The target is a HIT domain-containing protein from Alphaproteobacteria.

Target sequence: MKTFSPKYQPNKNSKFVLDQRLINDTYFITNLSLCSVLLMNDSRYPWIIAVPRRNKIKEIYELKSTDQSLLLREINLLAKTIKSKFKSDKINIGAIGNIVPQLHIHIVGRKENDPAWPAPVWGFGTSLTYEKKNADNIITAFINEL

Starting minibinder sequence: MAETPRERRDRRNRRQLREMIEAVEERGLTYDQAMAAARALGYDPAVLGALTVWLYPNGITPASER

Computed backbone of the complex, before any changes:
């Protein structure tokens, strides 16, 4: 099966721009109705970042009520996809943002034998970046399941 | 300039992961065979984790889960 990696491109008719630090640390997967979906460049876990495309939003409560509902639906879709595709034992969800304040939601598939179990992955050990073709393989798997 | 210990570990881990994935693709290793080989070769837990992350979406899962 051929794999591919779509590139993030800002919507020319939109004022929303992903924080460069998020771009630098991830691969682009796709856009959902609300969120841009990114693959964290750490191959130790199936780790997705969902970024609501709304300007000047740092916290979930700052979103309109309808966008909060849509955000939860998209988080759930991504979590279910991760759980199904990677046979994760648990999903971990977090909104940290201490360095990159642009609102972004981490959605991480966890296995009882993963390197950090039972600790959170945030700050655990040293990341193992993807080789490009392996990232493309993961991205294709996500796109096909979404 | 000398390679740091972290850089050396990262390079080894990436090579180990690549070599095992290639072995799975070329020899048709099962999940259990790939993981057993990786453990016998002393792969870092990070590499074992990354190997699992790659194997599952490619349809290569433990025999116990079939």
């Amino acid at each position: 099966m051929k794999t591919f990696s779509p590139k993030y491109q800002p919507n020319k008719n939109s004022k929303f721009v992903l924080d460069q630090r998020l771009i630098n640390d991830t691969y682009f997967i796709t856009n959902l109705s609300l969120c841009s979906v990114l693959l964290m460049n750490d191959s130790r876990y199936p780790w997705i970042i969902a970024v609501p495309r709304r300007n000047k939003i740092k916290e979930i409560y700052e979103l309109k009520s309808t966008d909060q509902s849509l955000l939860l639906r998209e988080i759930n879709l991504l979590a279910k996809t991760i759980k199904s595709k990677f046979k994760s034992d648990k999903i971990n969800i977090g909104a940290i943002g201490n360095i990159v304040p642009q609102l972004h939601i981490h959605i991480v598939g966890r296995k009882e034998n993963d390197p950090a179990w039972p600790a959170p992955v945030w700050g655990f050990g040293t990341s193992l970046t993807y080789e490009k073709k392996n990232a493309d393989n993961i991205i294709t798997a996500f796109i096909n399941e979404l | 300039m000398a390679e740091t210990p972290r850089e050396r570990r990262d390079r080894r881990n990436r090579r180990q992961l690549r070599e095992m994935i290639e072995a799975v693709e070329e020899r048709g290793l099962t999940y259990d065979q790939a993981m057993a080989a990786a453990r016998a070769l002393g792969y870092d837990p990070a590499v074992l984790g990354a190997l699992t992350v790659w194997l599952y979406p490619n349809g290569i899962t433990p025999a116990s889960e079939r």

All structures here were computed, and every effect on binding is a prediction drawn from them rather than a measurement.

## Candidate 1: R14D

In the starting design, which served as the first reference, R14 on binder helix 1 hydrogen-bonded to target T129 and lay against E131. With aspartate there, predicted binding was far weaker, and the binder could not be placed reliably. A short, acidic side chain probably lacked the reach and was repelled by E131.

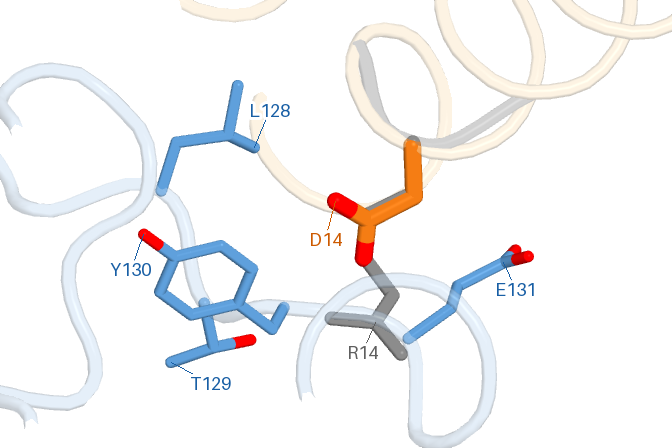
R14D overlaid on the reference pose, with the old side chain in gray, the new one in orange and target L128, T129, Y130 and E131 in blue. Only one of the repeated predictions is pictured each time, with dashes for its possible hydrogen bonds; the description keeps to bonds found in a majority of the models.

## Candidate 2: A46S/P57K

On binder helix 3, A46 touched target R44, and P57 rested against target K85 and F86. The pair brought a large predicted loss and left the binding position uncertain. Lysine may have been unwelcome beside K85, but its effect could not be separated from the serine's.

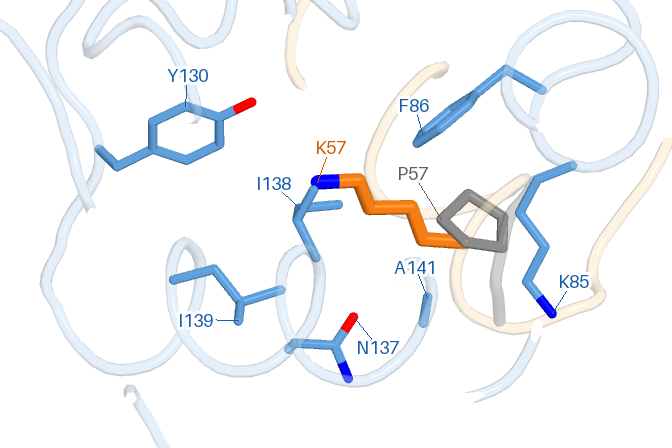
P57K overlaid on the reference pose, near target K85, F86 and N137.

## Candidate 3: R14N/G49N/P57E

Binder R14 reached target T129 and E131, P57 met K85 and F86, and G49 on helix 3 grazed S43, R44 and P115. This candidate was far inferior by the score. No dependable complex emerged, so losing the arginine and crowding the glycine's space were only possible explanations.

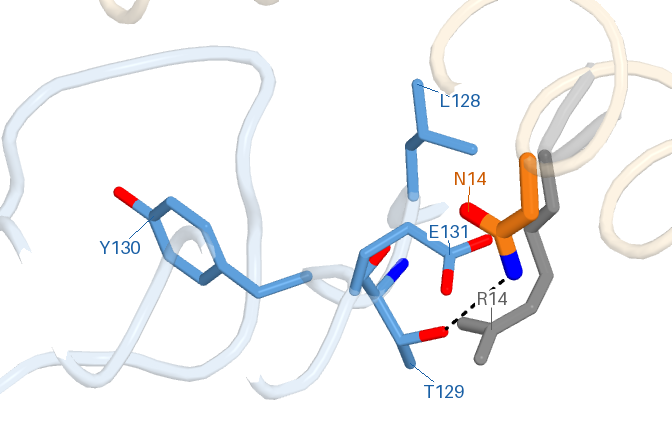
R14N beside target L128, T129 and E131.

## Candidate 4: Y56N

Y56 on binder helix 3 lay against target F86, K87 and K111. The predicted effect of asparagine was strongly negative, with no clear docking arrangement. A small polar group presumably could not cover the phenylalanine ring and the lysines' hydrocarbon stems.

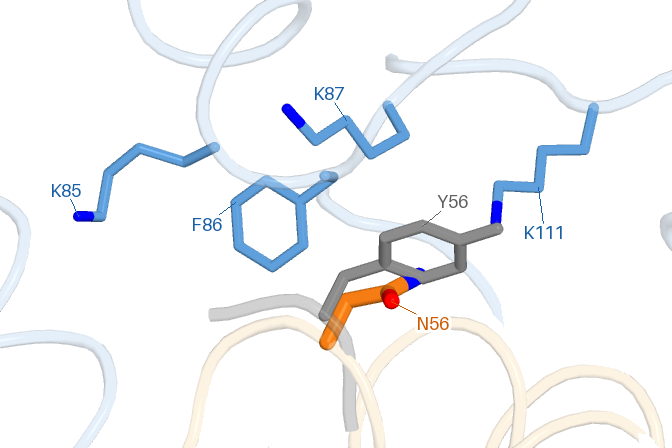
Y56N with target F86, K87 and K111.

## Candidate 5: R14S/I21Q/E65Q

Besides R14, the partner of target T129 and E131, this candidate changed helix 1 residue I21, which brushed target N134, and loop residue E65, which formed a salt bridge with target K111. Predicted binding was much weaker, and the placement was unreliable. Removing charges that complemented the target was a plausible cause.

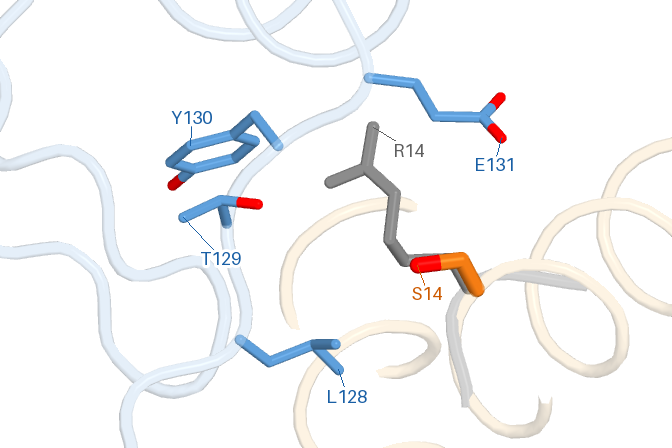
R14S overlaid on the reference pose, near target T129 and E131.

## Candidate 6: D10N

D10 on binder helix 1 made only glancing contact with target S127 and L128. Its replacement by asparagine gave a predicted gain, and this candidate became the reference.

N10 hydrogen-bonded to target T129, including its backbone, and binder R14 gained contact with target L128. Asparagine is about the size of aspartate, but its amide can donate hydrogen bonds as well as accept them, which likely suited the exposed backbone of this target loop.

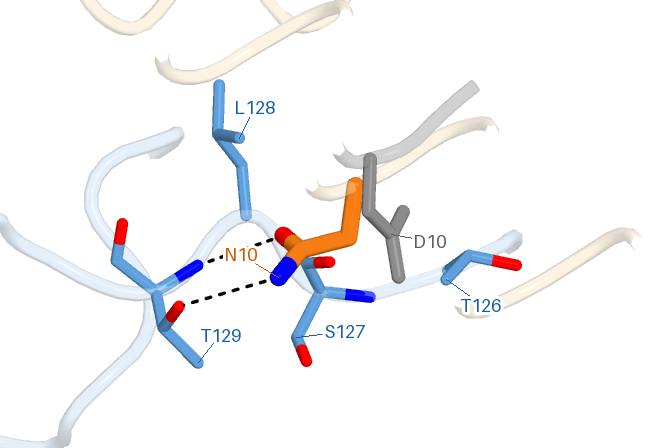
D10N alongside target T126, S127, L128 and T129.

## Candidate 7: R14H/A46K/E65Y

In the new reference, binder R14 engaged target L128, T129 and E131, A46 met R44, and E65 only skimmed K87 and K111. A large predicted loss followed, without a trustworthy model of the complex. Histidine may have been too short, and lysine may have been repelled by target R44.

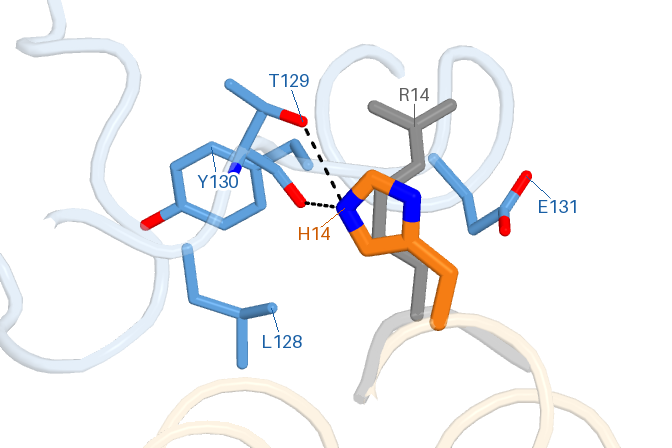
R14H near target L128, T129 and E131.

## Candidate 8: Y56M

Methionine replaced binder Y56, whose ring contacted target F86, K87 and K111. By the score, the result was far inferior to the reference. M56 still reached F86 and K87 but not K111, and binder N10 lost its hydrogen bond to the target T129 backbone. These losses may have mattered because no new contact offset them.

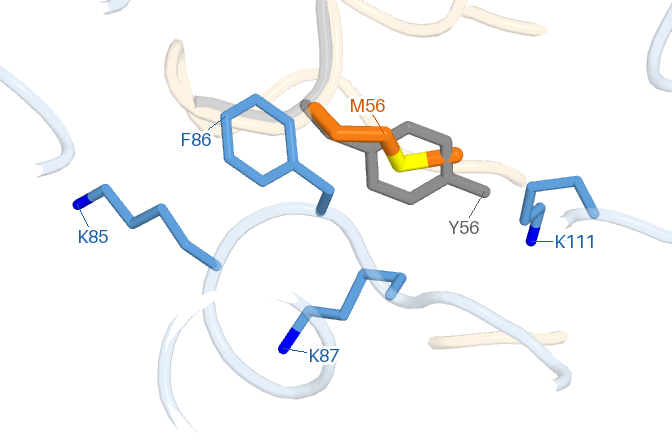
Y56M beside target F86, K87 and K111.

## Candidate 9: N10R/N13Q

On binder helix 1, N10 hydrogen-bonded to target T129 and N13 leaned on target L128. Lengthening both side chains made predicted binding far weaker and left the binder's position unresolved. The close fit against this loop may have depended on short side chains.

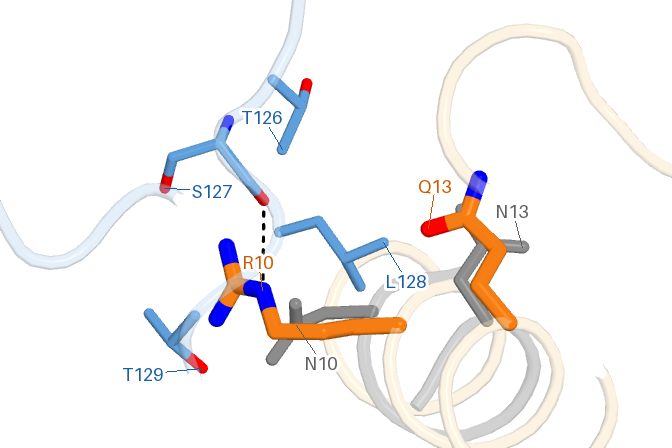
N10R/N13Q along target T126, S127, L128 and T129.

## Candidate 10: R14Y/V53I

Binder R14 contacted target L128, T129 and E131, while V53 on helix 3 sat against target Y45 and F86. Together, the replacements had a strongly negative predicted effect.

Y14 nevertheless hydrogen-bonded to target S43 and the T129 backbone, and I53 additionally reached target S43, R44, P46 and I138. Other contacts shifted: binder N10 lost its bond to the T129 backbone, and R18 no longer lay against E131. The bulkier residues may have displaced helix 1, so that touching more of the target did not mean fitting it better.

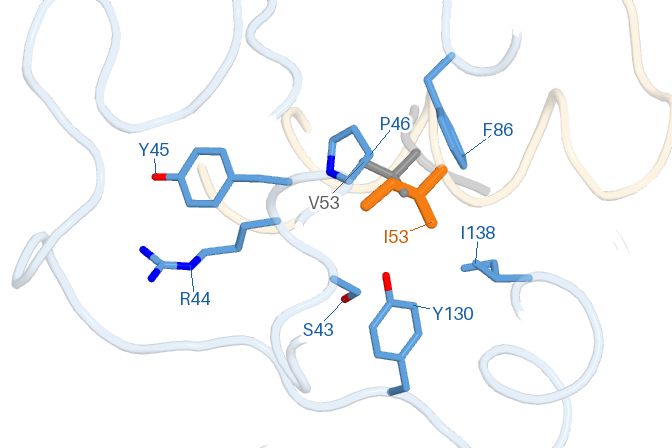
V53I among target Y45, P46, F86 and I138.

## Candidate 11: N13R/A46E/Y56A

Binder N13 touched target L128, A46 touched R44, and Y56 covered F86, K87 and K111. Replacing all three produced a large predicted loss, with no credible bound arrangement. As in candidate 4, shrinking residue 56 probably removed useful nonpolar contact, although the other replacements could have contributed.

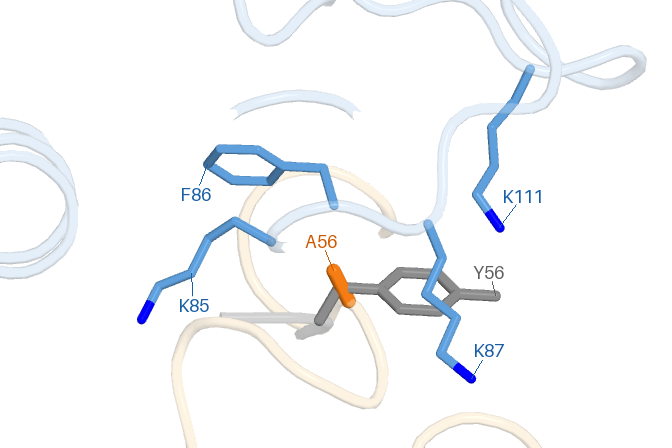
Y56A facing target F86, K87 and K111.

## Candidate 12: R6K/R14E

On binder helix 1, R6 rested on target T126, and R14 met L128, T129 and E131. Predicted binding was much weaker. K6 kept the T126 contact, and E14 kept L128 and T129 but lost E131, consistent with repulsion between like charges. Hydrogen bonds also disappeared from binder N10 to target T129 and from binder N58 to target N137.

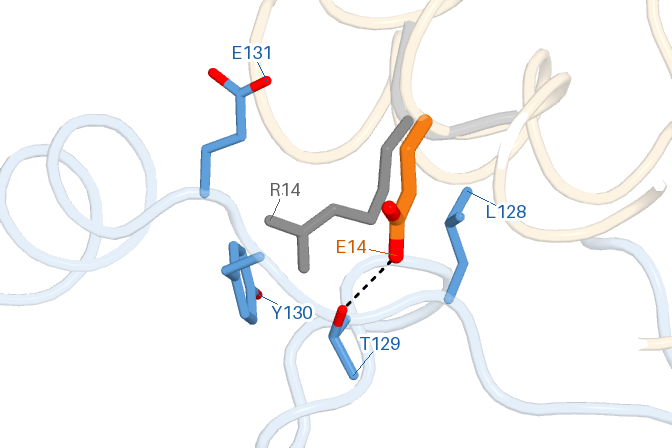
R14E with target L128, T129 and E131.

## Candidate 13: I21Q

Binder I21, at the edge of contact with target N134, was changed on its own. The candidate was far inferior by the score and could not be docked with confidence. Such a faint original contact did not explain so large an effect.

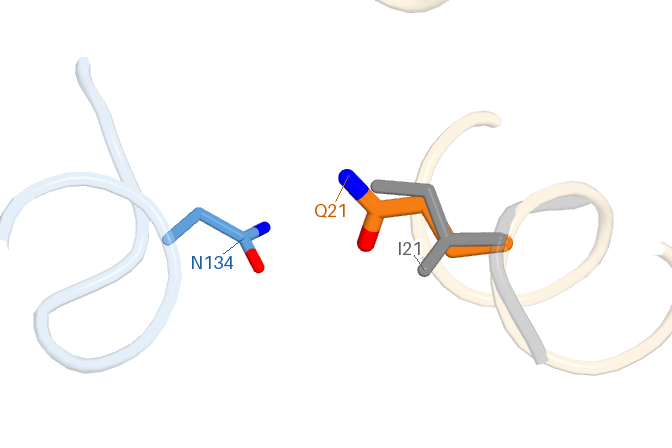
I21Q overlaid on the reference pose, near target N134.

## Candidate 14: Y56M/P57A

Binder Y56 lay against target F86, K87 and K111, and its neighbor P57 against K85 and F86. The predicted effect was positive, and both replacements joined D10N in the reference.

M56 contacted F86 and K87, while A57 touched F86 and made a backbone hydrogen bond to K85. Binder T52 now met target K111, T61 met K87, and W54 hydrogen-bonded to N137, although N10 lost its T129 backbone bond and R14 its L128 contact.

Because Y56M alone had been a large predicted loss against the same reference, P57A made the difference in this pairing. Proline restricts the backbone and lacks an amide hydrogen, so alanine probably let this end of helix 3 settle differently.

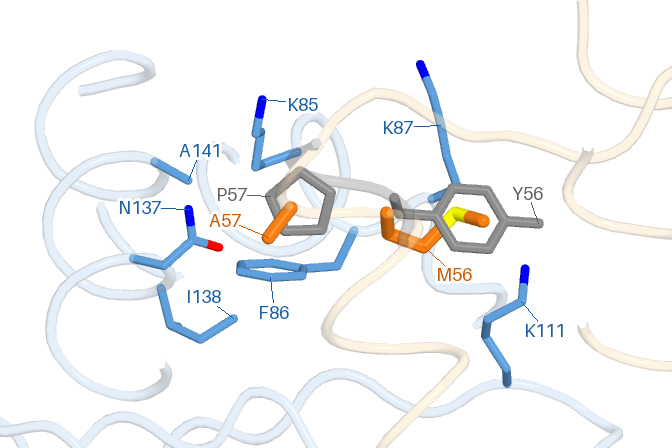
Y56M/P57A near target K85, F86, K87 and K111.

## Candidate 15: A46N/V53I

Binder A46 touched target R44, and V53 nestled among target Y45, P46 and F86. Enlarging both gave a large predicted loss. N46 retained R44 and I53 also reached it, but binder T52 lost target K111 and A57 lost F86. The added bulk may have levered helix 3 away, though neither replacement was tested alone.

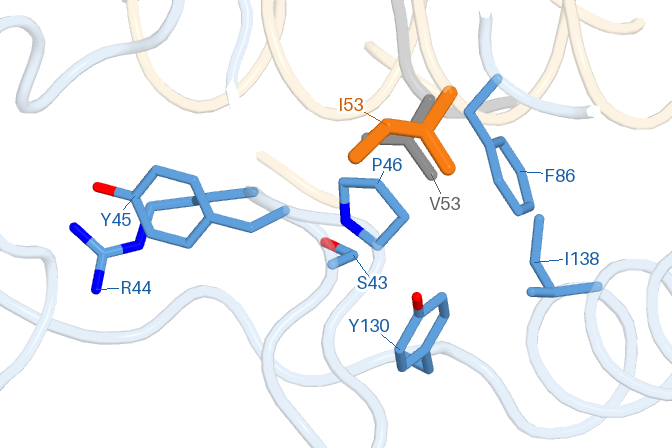
V53I beside target R44, Y45, P46 and F86.

## Candidate 16: E65M

In this reference, binder E65 formed a salt bridge with target K111. Predicted binding was weaker with methionine. M65 lay against target K87, and binder T61 lost its own contact there. A nonpolar contact apparently did not repay the loss of the charge pair.

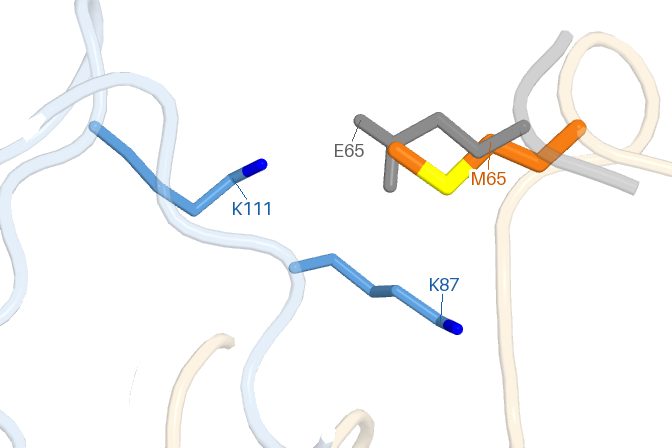
E65M with target K87 and K111.

## Candidate 17: N10A/R18S/A57K

Binder N10 hydrogen-bonded to target T129 and the S127 backbone, R18 on helix 1 formed a salt bridge with E131, and A57 engaged K85 and F86. The predicted effect was strongly negative, and no convincing placement remained. Stripping polar anchors from helix 1 and adding positive charge near K85 could both have contributed.

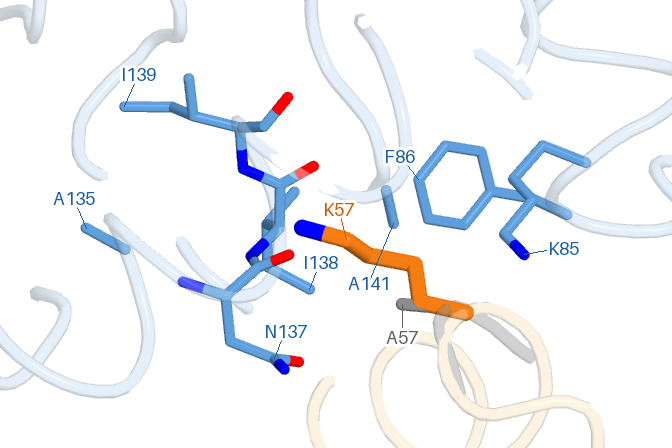
A57K overlaid on the reference pose, near target K85, F86 and N137.

## Candidate 18: R6H/I21Q/Y43R

Binder R6 touched target T126, I21 grazed target N134, and Y43, in a binder loop, had no lasting target contact. This candidate was superior by the score and became the reference.

H6 stayed against T126, Q21 hydrogen-bonded to N134, and R43 found no steady partner on the target. Binder R9 gained a hydrogen bond to target T126, N10 regained the T129 backbone and R14 regained L128, while A57 lost F86. Glutamine's amide plausibly suited N134, yet I21Q alone had been a large predicted loss in an earlier reference. Its value seemed to depend on context, and no single replacement could be credited.

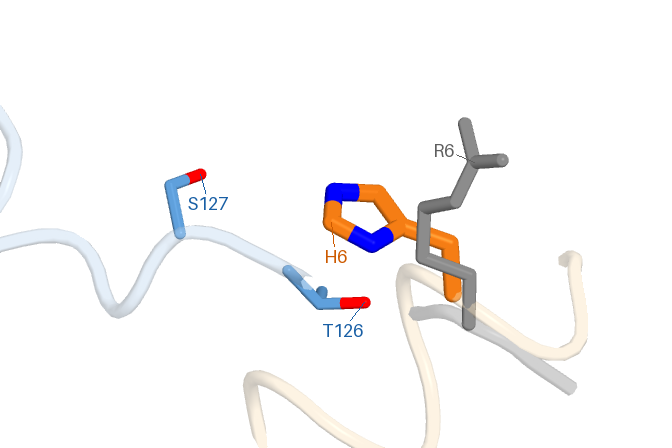
R6H next to target T126 and S127.

## The resulting design

Candidate 18 was the best overall, carrying R6H/D10N/I21Q/Y43R/Y56M/P57A, with predicted binding far stronger than the starting design's.

Final sequence: MAETPHERRNRRNRRQLREMQEAVEERGLTYDQAMAAARALGRDPAVLGALTVWLMANGITPASER

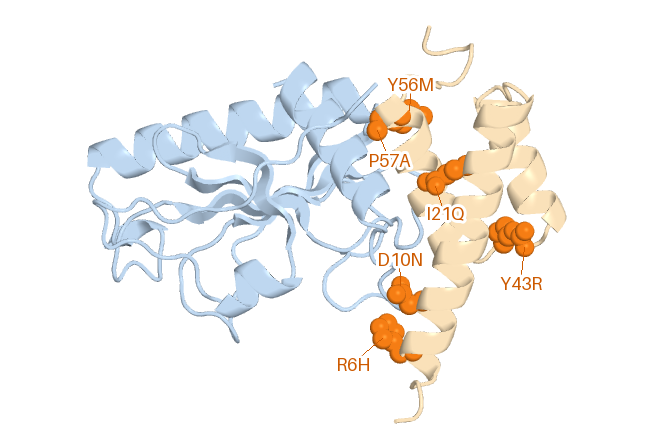
The whole final complex, with the target in pale blue, the binder in pale orange and side chains that differ from the start as orange spheres.

## What this target wants

Along target T126 to E131, the predictions favored a polar face on binder helix 1: asparagine at 10 for hydrogen bonding to T129, N13 against L128, and arginines at 14 and 18 beside the acidic E131. Every candidate that replaced R14 suffered a large predicted loss, although only aspartate was tested alone.

On helix 3, they favored compact side chains, with binder A46 against target R44 and V53 against Y45 and F86. Position 56 appeared to need a sizable, largely nonpolar group over target F86 and K87: tyrosine, or methionine when paired with A57. Glutamate at binder position 65 suited target K111, while Q21 was favored only alongside other replacements.

The predictions argued against acidic residues at binder position 14, small ones at 56 and loss of the charge at 65. With less certainty, since those replacements came in groups, they also argued against extra bulk at 46 and 53 and charged side chains at 57.